Researcher: Which surface does this minibinder cover on its target, a CENP-V/GFA domain-containing protein from Alphaproteobacteria?

Target: MLYAGQCHCGKLKASFETQKTPAELGVRTCQCDFCRRVGAVNISDPEGAVVIDAAEADVLRYRFALRTADFLLCRNCGVYIAAVIGEGENIRSTINVAGLRMKAFLNVEEAPMEYGAESTEERIARRFRKWTPTRFTDAAFAASNFGPH

Starting binder: NPESERRIRYLVRVIMESGDSEAFAEFAEILNVYELLPEKDEEANRALLRAFDAFVEKYPEFAEN

Predicted starting complex, target first:
Amino acid sequence: MLYAGQCHCGKLKASFETQKTPAELGVRTCQCDFCRRVGAVNISDPEGAVVIDAAEADVLRYRFALRTADFLLCRNCGVYIAAVIGEGENIRSTINVAGLRMKAFLNVEEAPMEYGAESTEERIARRFRKWTPTRFTDAAFAASNFGPH
Amino acid sequence: NPESERRIRYLVRVIMESGDSEAFAEFAEILNVYELLPEKDEEANRALLRAFDAFVEKYPEFAEN
């Protein structure tokens, strides 16, 4: 199964491929202040694939708190689409299916998630274990390093 | 359905490569309408394939071949 979505203006696009149904994957609502403000509904599959199609100049990379991931927003319309970690061929993401309007996931039972008790190392390890293998179409991202460095 | 899944992969890729944001938004909405159907039976799959044919008629640059 392959799903597609984009930010409100369309400059940031993404696809998500998975062998699991929306019900099998579930969705997560992070309870941190950023995610609650933007209404993020996150999904990932460590056995899946994400493609992010965006010009680097159109992407706002936001980091906060422990700075353990880069949050990607559209510079033009402000929509949050994904959080990203890693570098080179080991890039992982969780996608905001609400921001991308991947409607198949918007009727799935949501699991609220609280990660405040995690150490920095535990958070990084969990994200690499749980998040989706990701690539960018714009070669300008080839040297990018997302999250802790 | 293998045929519709194959066409989805093809179209997502070629529309992304084109940079046509309006075409991508229209294609993504076709997928959203299909994904919200209560049953994805043979009739739903035929309707999806017809929607892909109509989309390619509007955007012939994305036709296969």

Modeller: It covers strands containing target L2, Y3, A4, K13 and D53, plus loops around G10 and K103, using its first two helices. All structures and binding effects here are computed, so experiments might show something different. Each mutant is built on and compared with the template, the best design so far.

Researcher: What does L36D do in helix 2?

Modeller: Predicted binding is reduced. Binder L36 rests against target K103, and with aspartate no reliable pose emerges. Despite its opposite charge, aspartate may be too short and polar to cover the lysine's hydrocarbon stem.

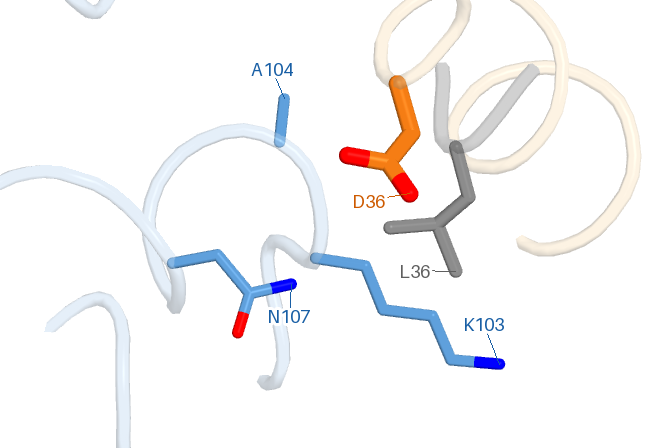
L36D near target K103, A104 and N107, with the old side chain gray, the new orange and target residues blue. Each close-up shows one of several predicted models, with close polar atoms joined by dashes; the text goes by what most predictions agree on, which may be fewer bonds.

Researcher: And I8A, in helix 1?

Modeller: Predicted binding is improved, making this the template. Alanine largely gives up isoleucine's contact with target L2, while binder E35 gains a hydrogen bond to target Y3. A smaller residue may let the helices settle better.

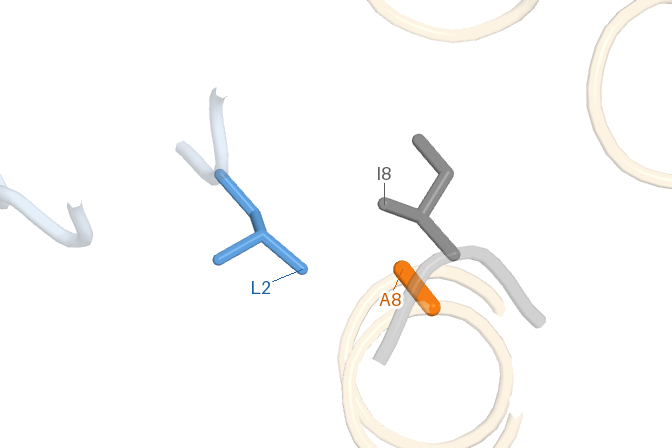
I8A beside target L2.

Researcher: What about V12T with N32V?

Modeller: This mutant is a far poorer predicted binder. In helix 1, threonine only grazes target L2, where valine nestled. In helix 2, position 32 still meets target K103, but binder L36 loses target K103 and A104. Either substitution could be responsible.

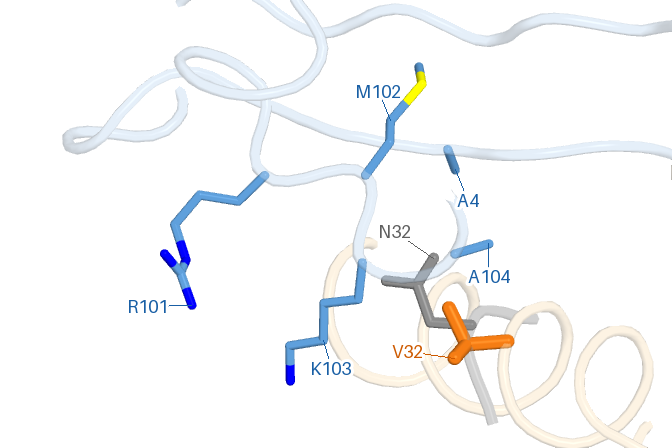
N32V with target A4 and R101 to A104.

Researcher: How does M16F fare in helix 1?

Modeller: The calculation favors it, and it joins the template. Methionine touches target K13, A14 and D53; phenylalanine exchanges A14 for S15 and V51. Its broad ring plausibly covers these strands more fully.

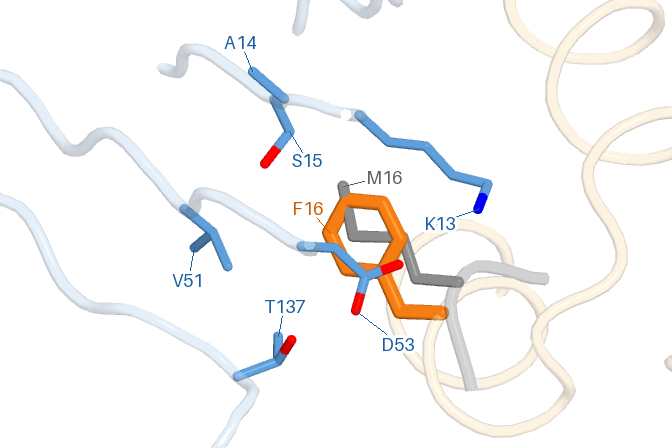
M16F among target K13, A14, S15, V51 and D53.

Researcher: And F27T, in helix 2?

Modeller: It is predicted to impair binding severely. Binder F27 only brushes target A4, yet the mutant has no dependable placement. That contact cannot explain the loss; perhaps the ring supports the binder's own fold.

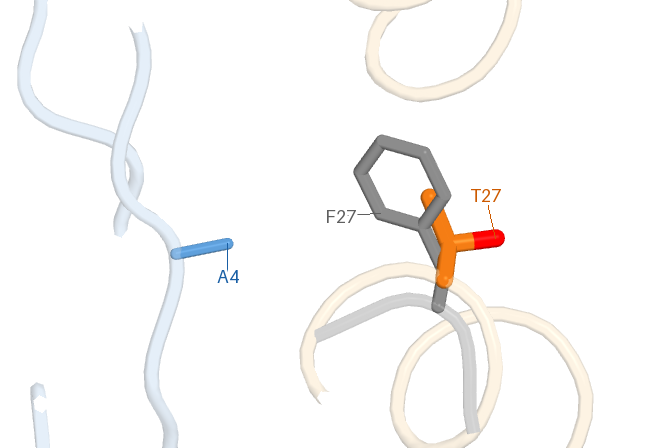
F27T beside target A4.

Researcher: What happens with F16Y and N32Y together?

Modeller: Predicted binding is greatly reduced, and the pose becomes uncertain. In the template, F16 lies against target V51 and its neighbours, while N32 hydrogen-bonds to the backbone of target R101 and K103. Either tyrosine might crowd its site.

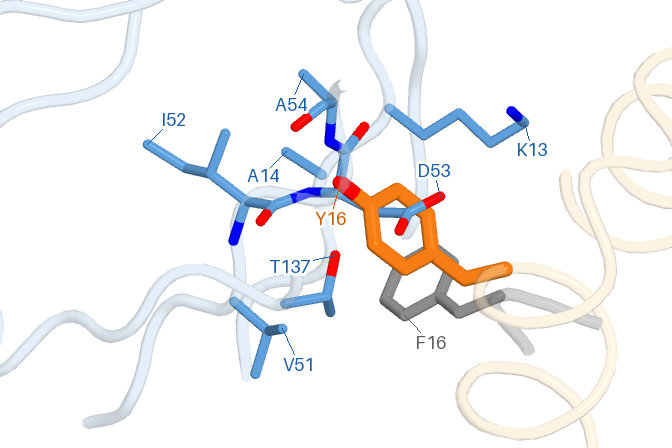
F16Y laid onto the template's pose, near target K13, A14, V51 and D53.

Researcher: What if binder position 27 takes tyrosine, F27Y?

Modeller: Predicted binding is essentially unchanged, so F27 stays. Tyrosine sits more snugly against target A4, while binder A8 loses a contact with target L2. Alongside the threonine result, this suggests that a ring matters here and the added hydroxyl does little.

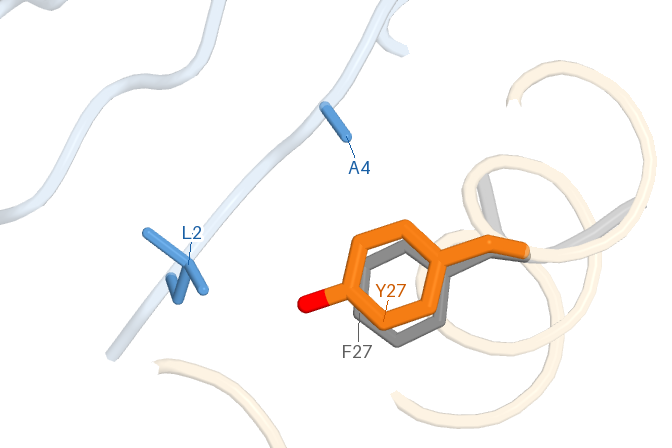
F27Y near target L2 and A4.

Researcher: And S21Y with L36Q, at opposite ends of helix 2?

Modeller: The pair is strongly disfavored by the calculation. Binder S21 hydrogen-bonds to target K13 and the G10 backbone. The mutant docks differently: its tyrosine hydrogen-bonds to target D53, and position 36 moves from target K103 to M1. Tyrosine may not fit serine's niche, though its effect is not isolated.

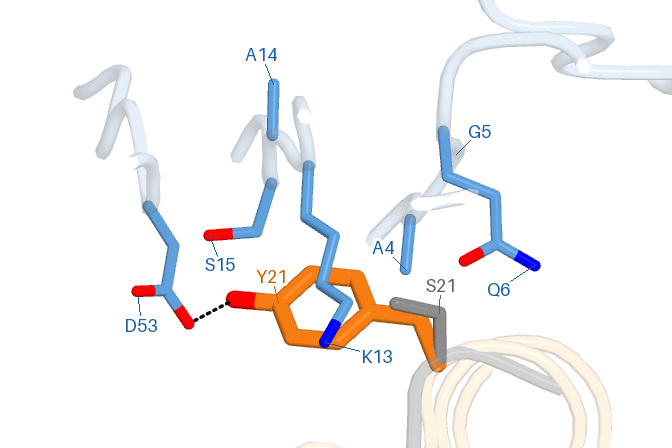
S21Y near target A4, K13, A14 and D53, with the old binder laid onto the new pose.

Researcher: What does N32E do alone?

Modeller: It gives a poorer predicted binder. Glutamate forms a salt bridge with target K103 but loses asparagine's bonds to the target backbone, and binder E29 loses its own bridge to K103. Unlike an amide, a carboxylate cannot donate hydrogen bonds, which may matter against this loop.

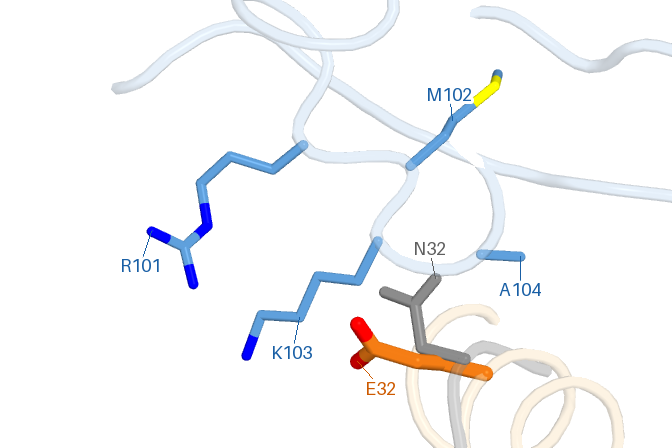
N32E beside target R101, M102, K103 and A104.

Researcher: Suppose F24Y, also in helix 2, accompanies N32E?

Modeller: Predicted binding is again reduced, and neither is kept. Tyrosine retains phenylalanine's contacts with target A4, Q6 and K13 and adds hydrogen bonds to the backbone of G5 and A14. However, the losses seen with N32E alone recur.

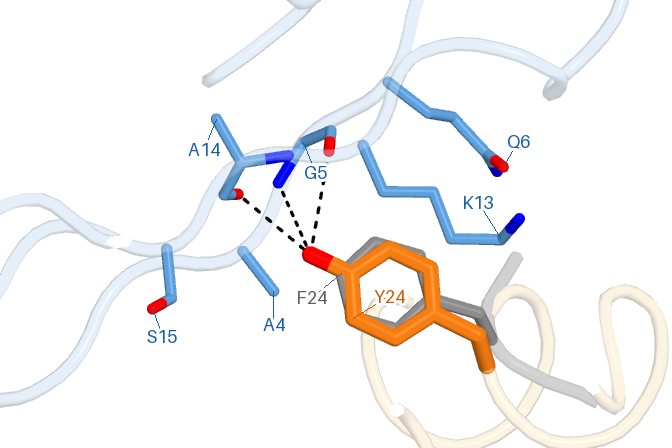
F24Y among target A4, G5, Q6, K13 and A14.

Researcher: And F24Y with E5M, in helix 1?

Modeller: This pair is predicted to improve binding, and both enter the template. Position 5 trades a hydrogen bond to the target M1 backbone for packing against M1, L2 and E17. Binder Y24 bonds to the target A14 backbone. Both changes look useful, but the credit cannot be divided.

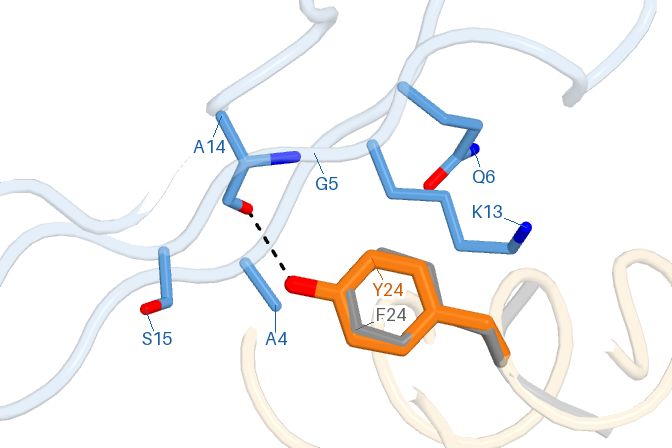
F24Y with target A4, G5, K13 and A14.

Researcher: What about E35I, in helix 2?

Modeller: The calculation disfavors it. Isoleucine keeps glutamate's contact with target Y3 and adds M1, but binder N32 loses its bonds to the backbone of target R101 and K103. The local gain seems to cost more nearby.

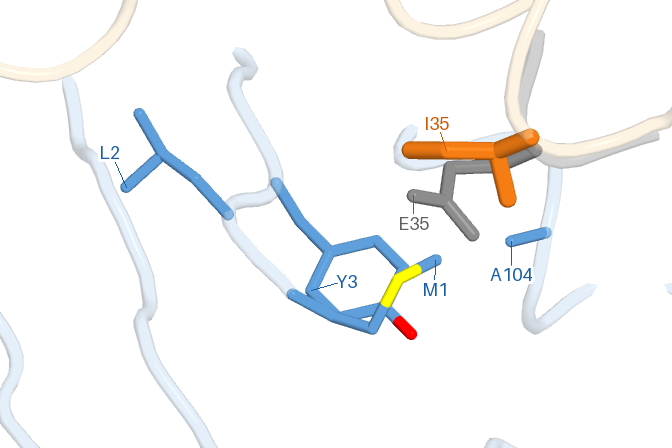
E35I near target M1, L2, Y3 and A104.

Researcher: How does A8W compare?

Modeller: Predicted binding is sharply reduced. Alanine hardly reaches target L2, and tryptophan leaves no convincing bound arrangement. Since alanine also outranks isoleucine, there is probably little room here.

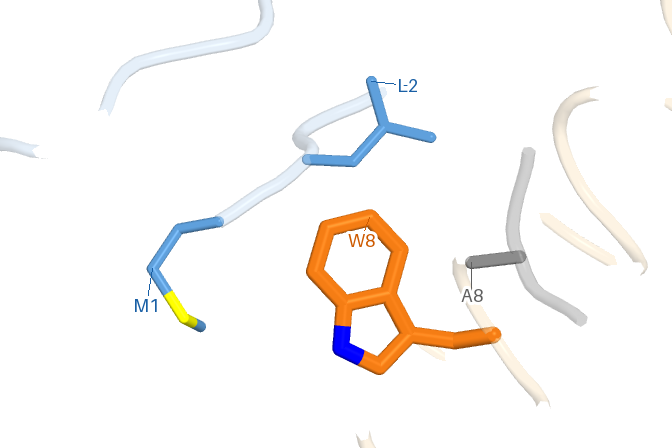
A8W beside target M1 and L2.

Researcher: And V12Y with Y24M?

Modeller: This is a much poorer predicted binder, without a trustworthy pose. Binder V12 skims target L2 and S15, where tyrosine might be too bulky. Methionine removes the ring lying over target A4 and the hydroxyl that bonds to A14. Either substitution could do the damage.

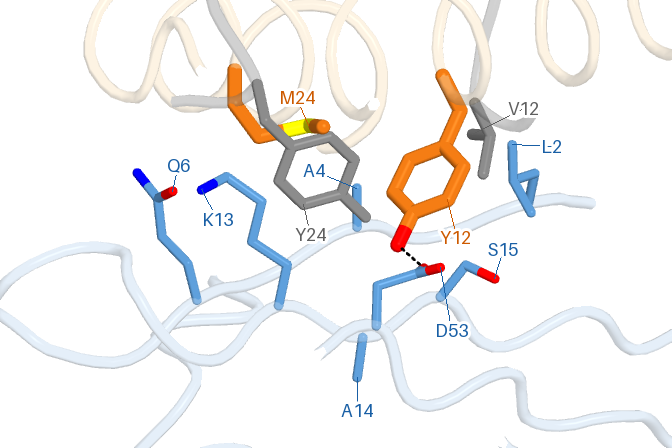
V12Y and Y24M with target L2, A4, K13, A14 and S15.

Researcher: What does E29Y do in helix 2?

Modeller: It is predicted to impair binding. Glutamate's salt bridge to target K103 disappears, and tyrosine finds no lasting contact in return, suggesting that the negative charge is useful.

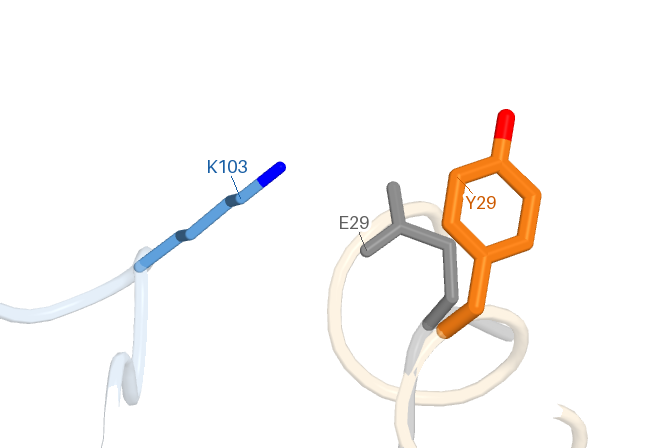
E29Y beside target K103.

Researcher: What about D20F, in the binder's loop, with L31H in helix 2?

Modeller: The calculation strongly disfavors this mutant and cannot place it reliably. Binder D20 scarcely meets target K13, whereas L31 lies against target L2 and Y3. Histidine may spoil that nonpolar contact, or losing aspartate may unsettle the loop.

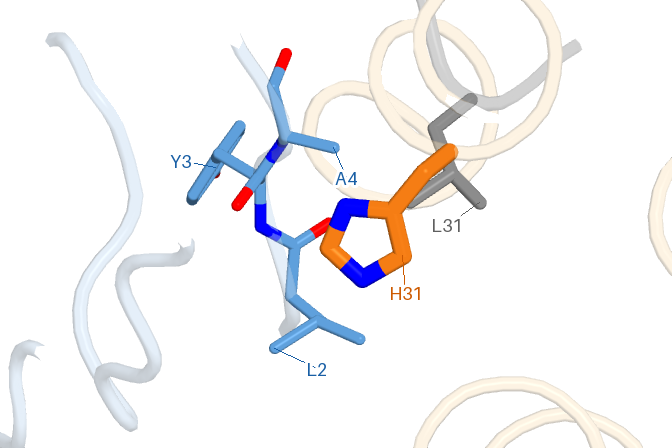
L31H laid onto the template's pose, near target L2, Y3 and A4.

Researcher: And Y24W?

Modeller: Predicted binding is about the same, so Y24 stays. Tryptophan still covers target A4 and K13, but hydrogen-bonds to Q6 and the G5 backbone instead of A14. Either ring with a hydrogen-bond donor appears to suit this site.

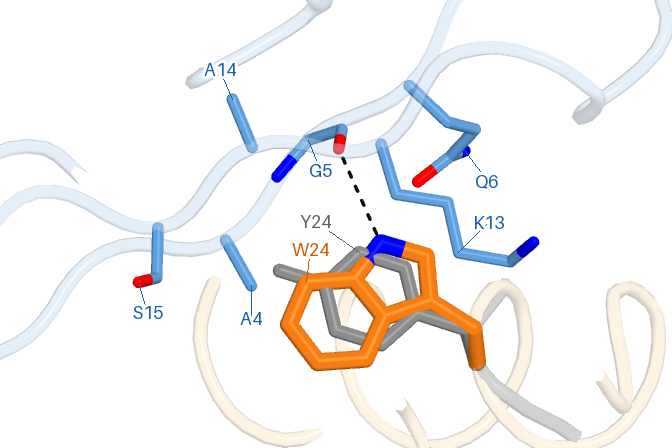
Y24W among target A4, G5, Q6, K13 and A14.

Researcher: How do M5F and E35Y fare together?

Modeller: Predicted binding is improved, and both are kept. Binder F5 retains target M1 and L2 but releases E17. Where glutamate touched target Y3, Y35 also reaches M1, L2 and A104 and hydrogen-bonds to the L2 backbone. The rings plausibly enclose this nonpolar patch, though neither substitution is assessed alone.

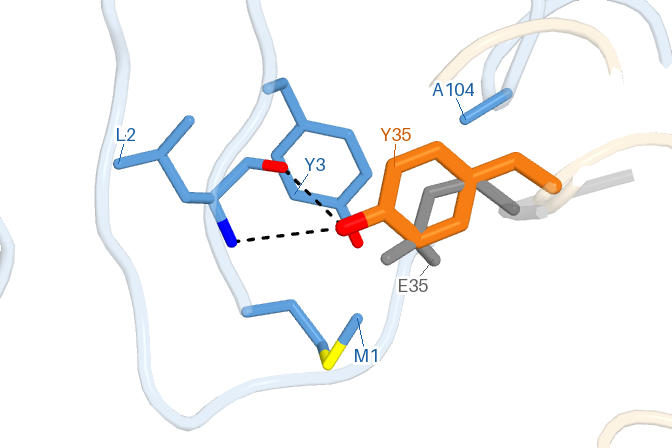
E35Y with target M1, L2, Y3 and A104.

Researcher: Which design ranks highest overall?

Modeller: The one carrying E5F, I8A, M16F, F24Y and E35Y, a far better predicted binder than the start, with a confidently modelled interface.

Its sequence: NPESFRRARYLVRVIFESGDSEAYAEFAEILNVYYLLPEKDEEANRALLRAFDAFVEKYPEFAEN

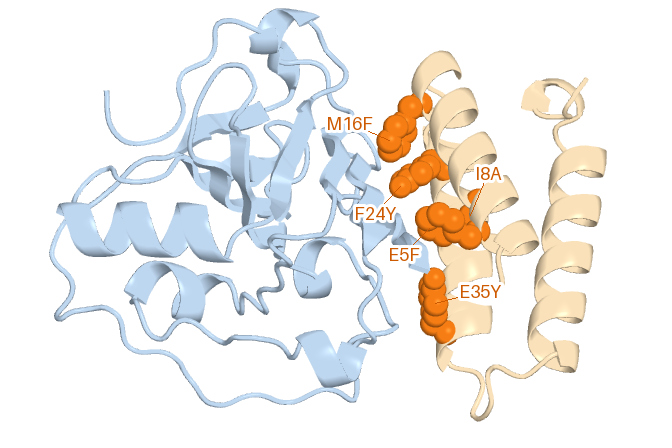
The whole complex, target pale blue and binder pale orange, with side chains that differ from the start as orange spheres.

Researcher: What does this target want from a binder?

Modeller: The predictions favor aromatic cover for its strands: binder F5 and Y35 around target M1 to Y3, F16 against target K13 and V51, and tyrosine or tryptophan at 24, bonding to the target backbone. Binder V12 and L31 add nonpolar contact with target L2.

The favored polar contacts are binder S21 to target G10 and K13, N32 to the backbone of target R101 and K103, and salt bridges from binder R9 and E29 to target E17 and K103, respectively.

Within the binder, the predictions also favor a small residue at 8, a ring at 27 and leucine at 36. They argue against bulk at 8, isoleucine at 35, removing the charge at 29, and placing acids at 32 or 36 merely because a target lysine is close.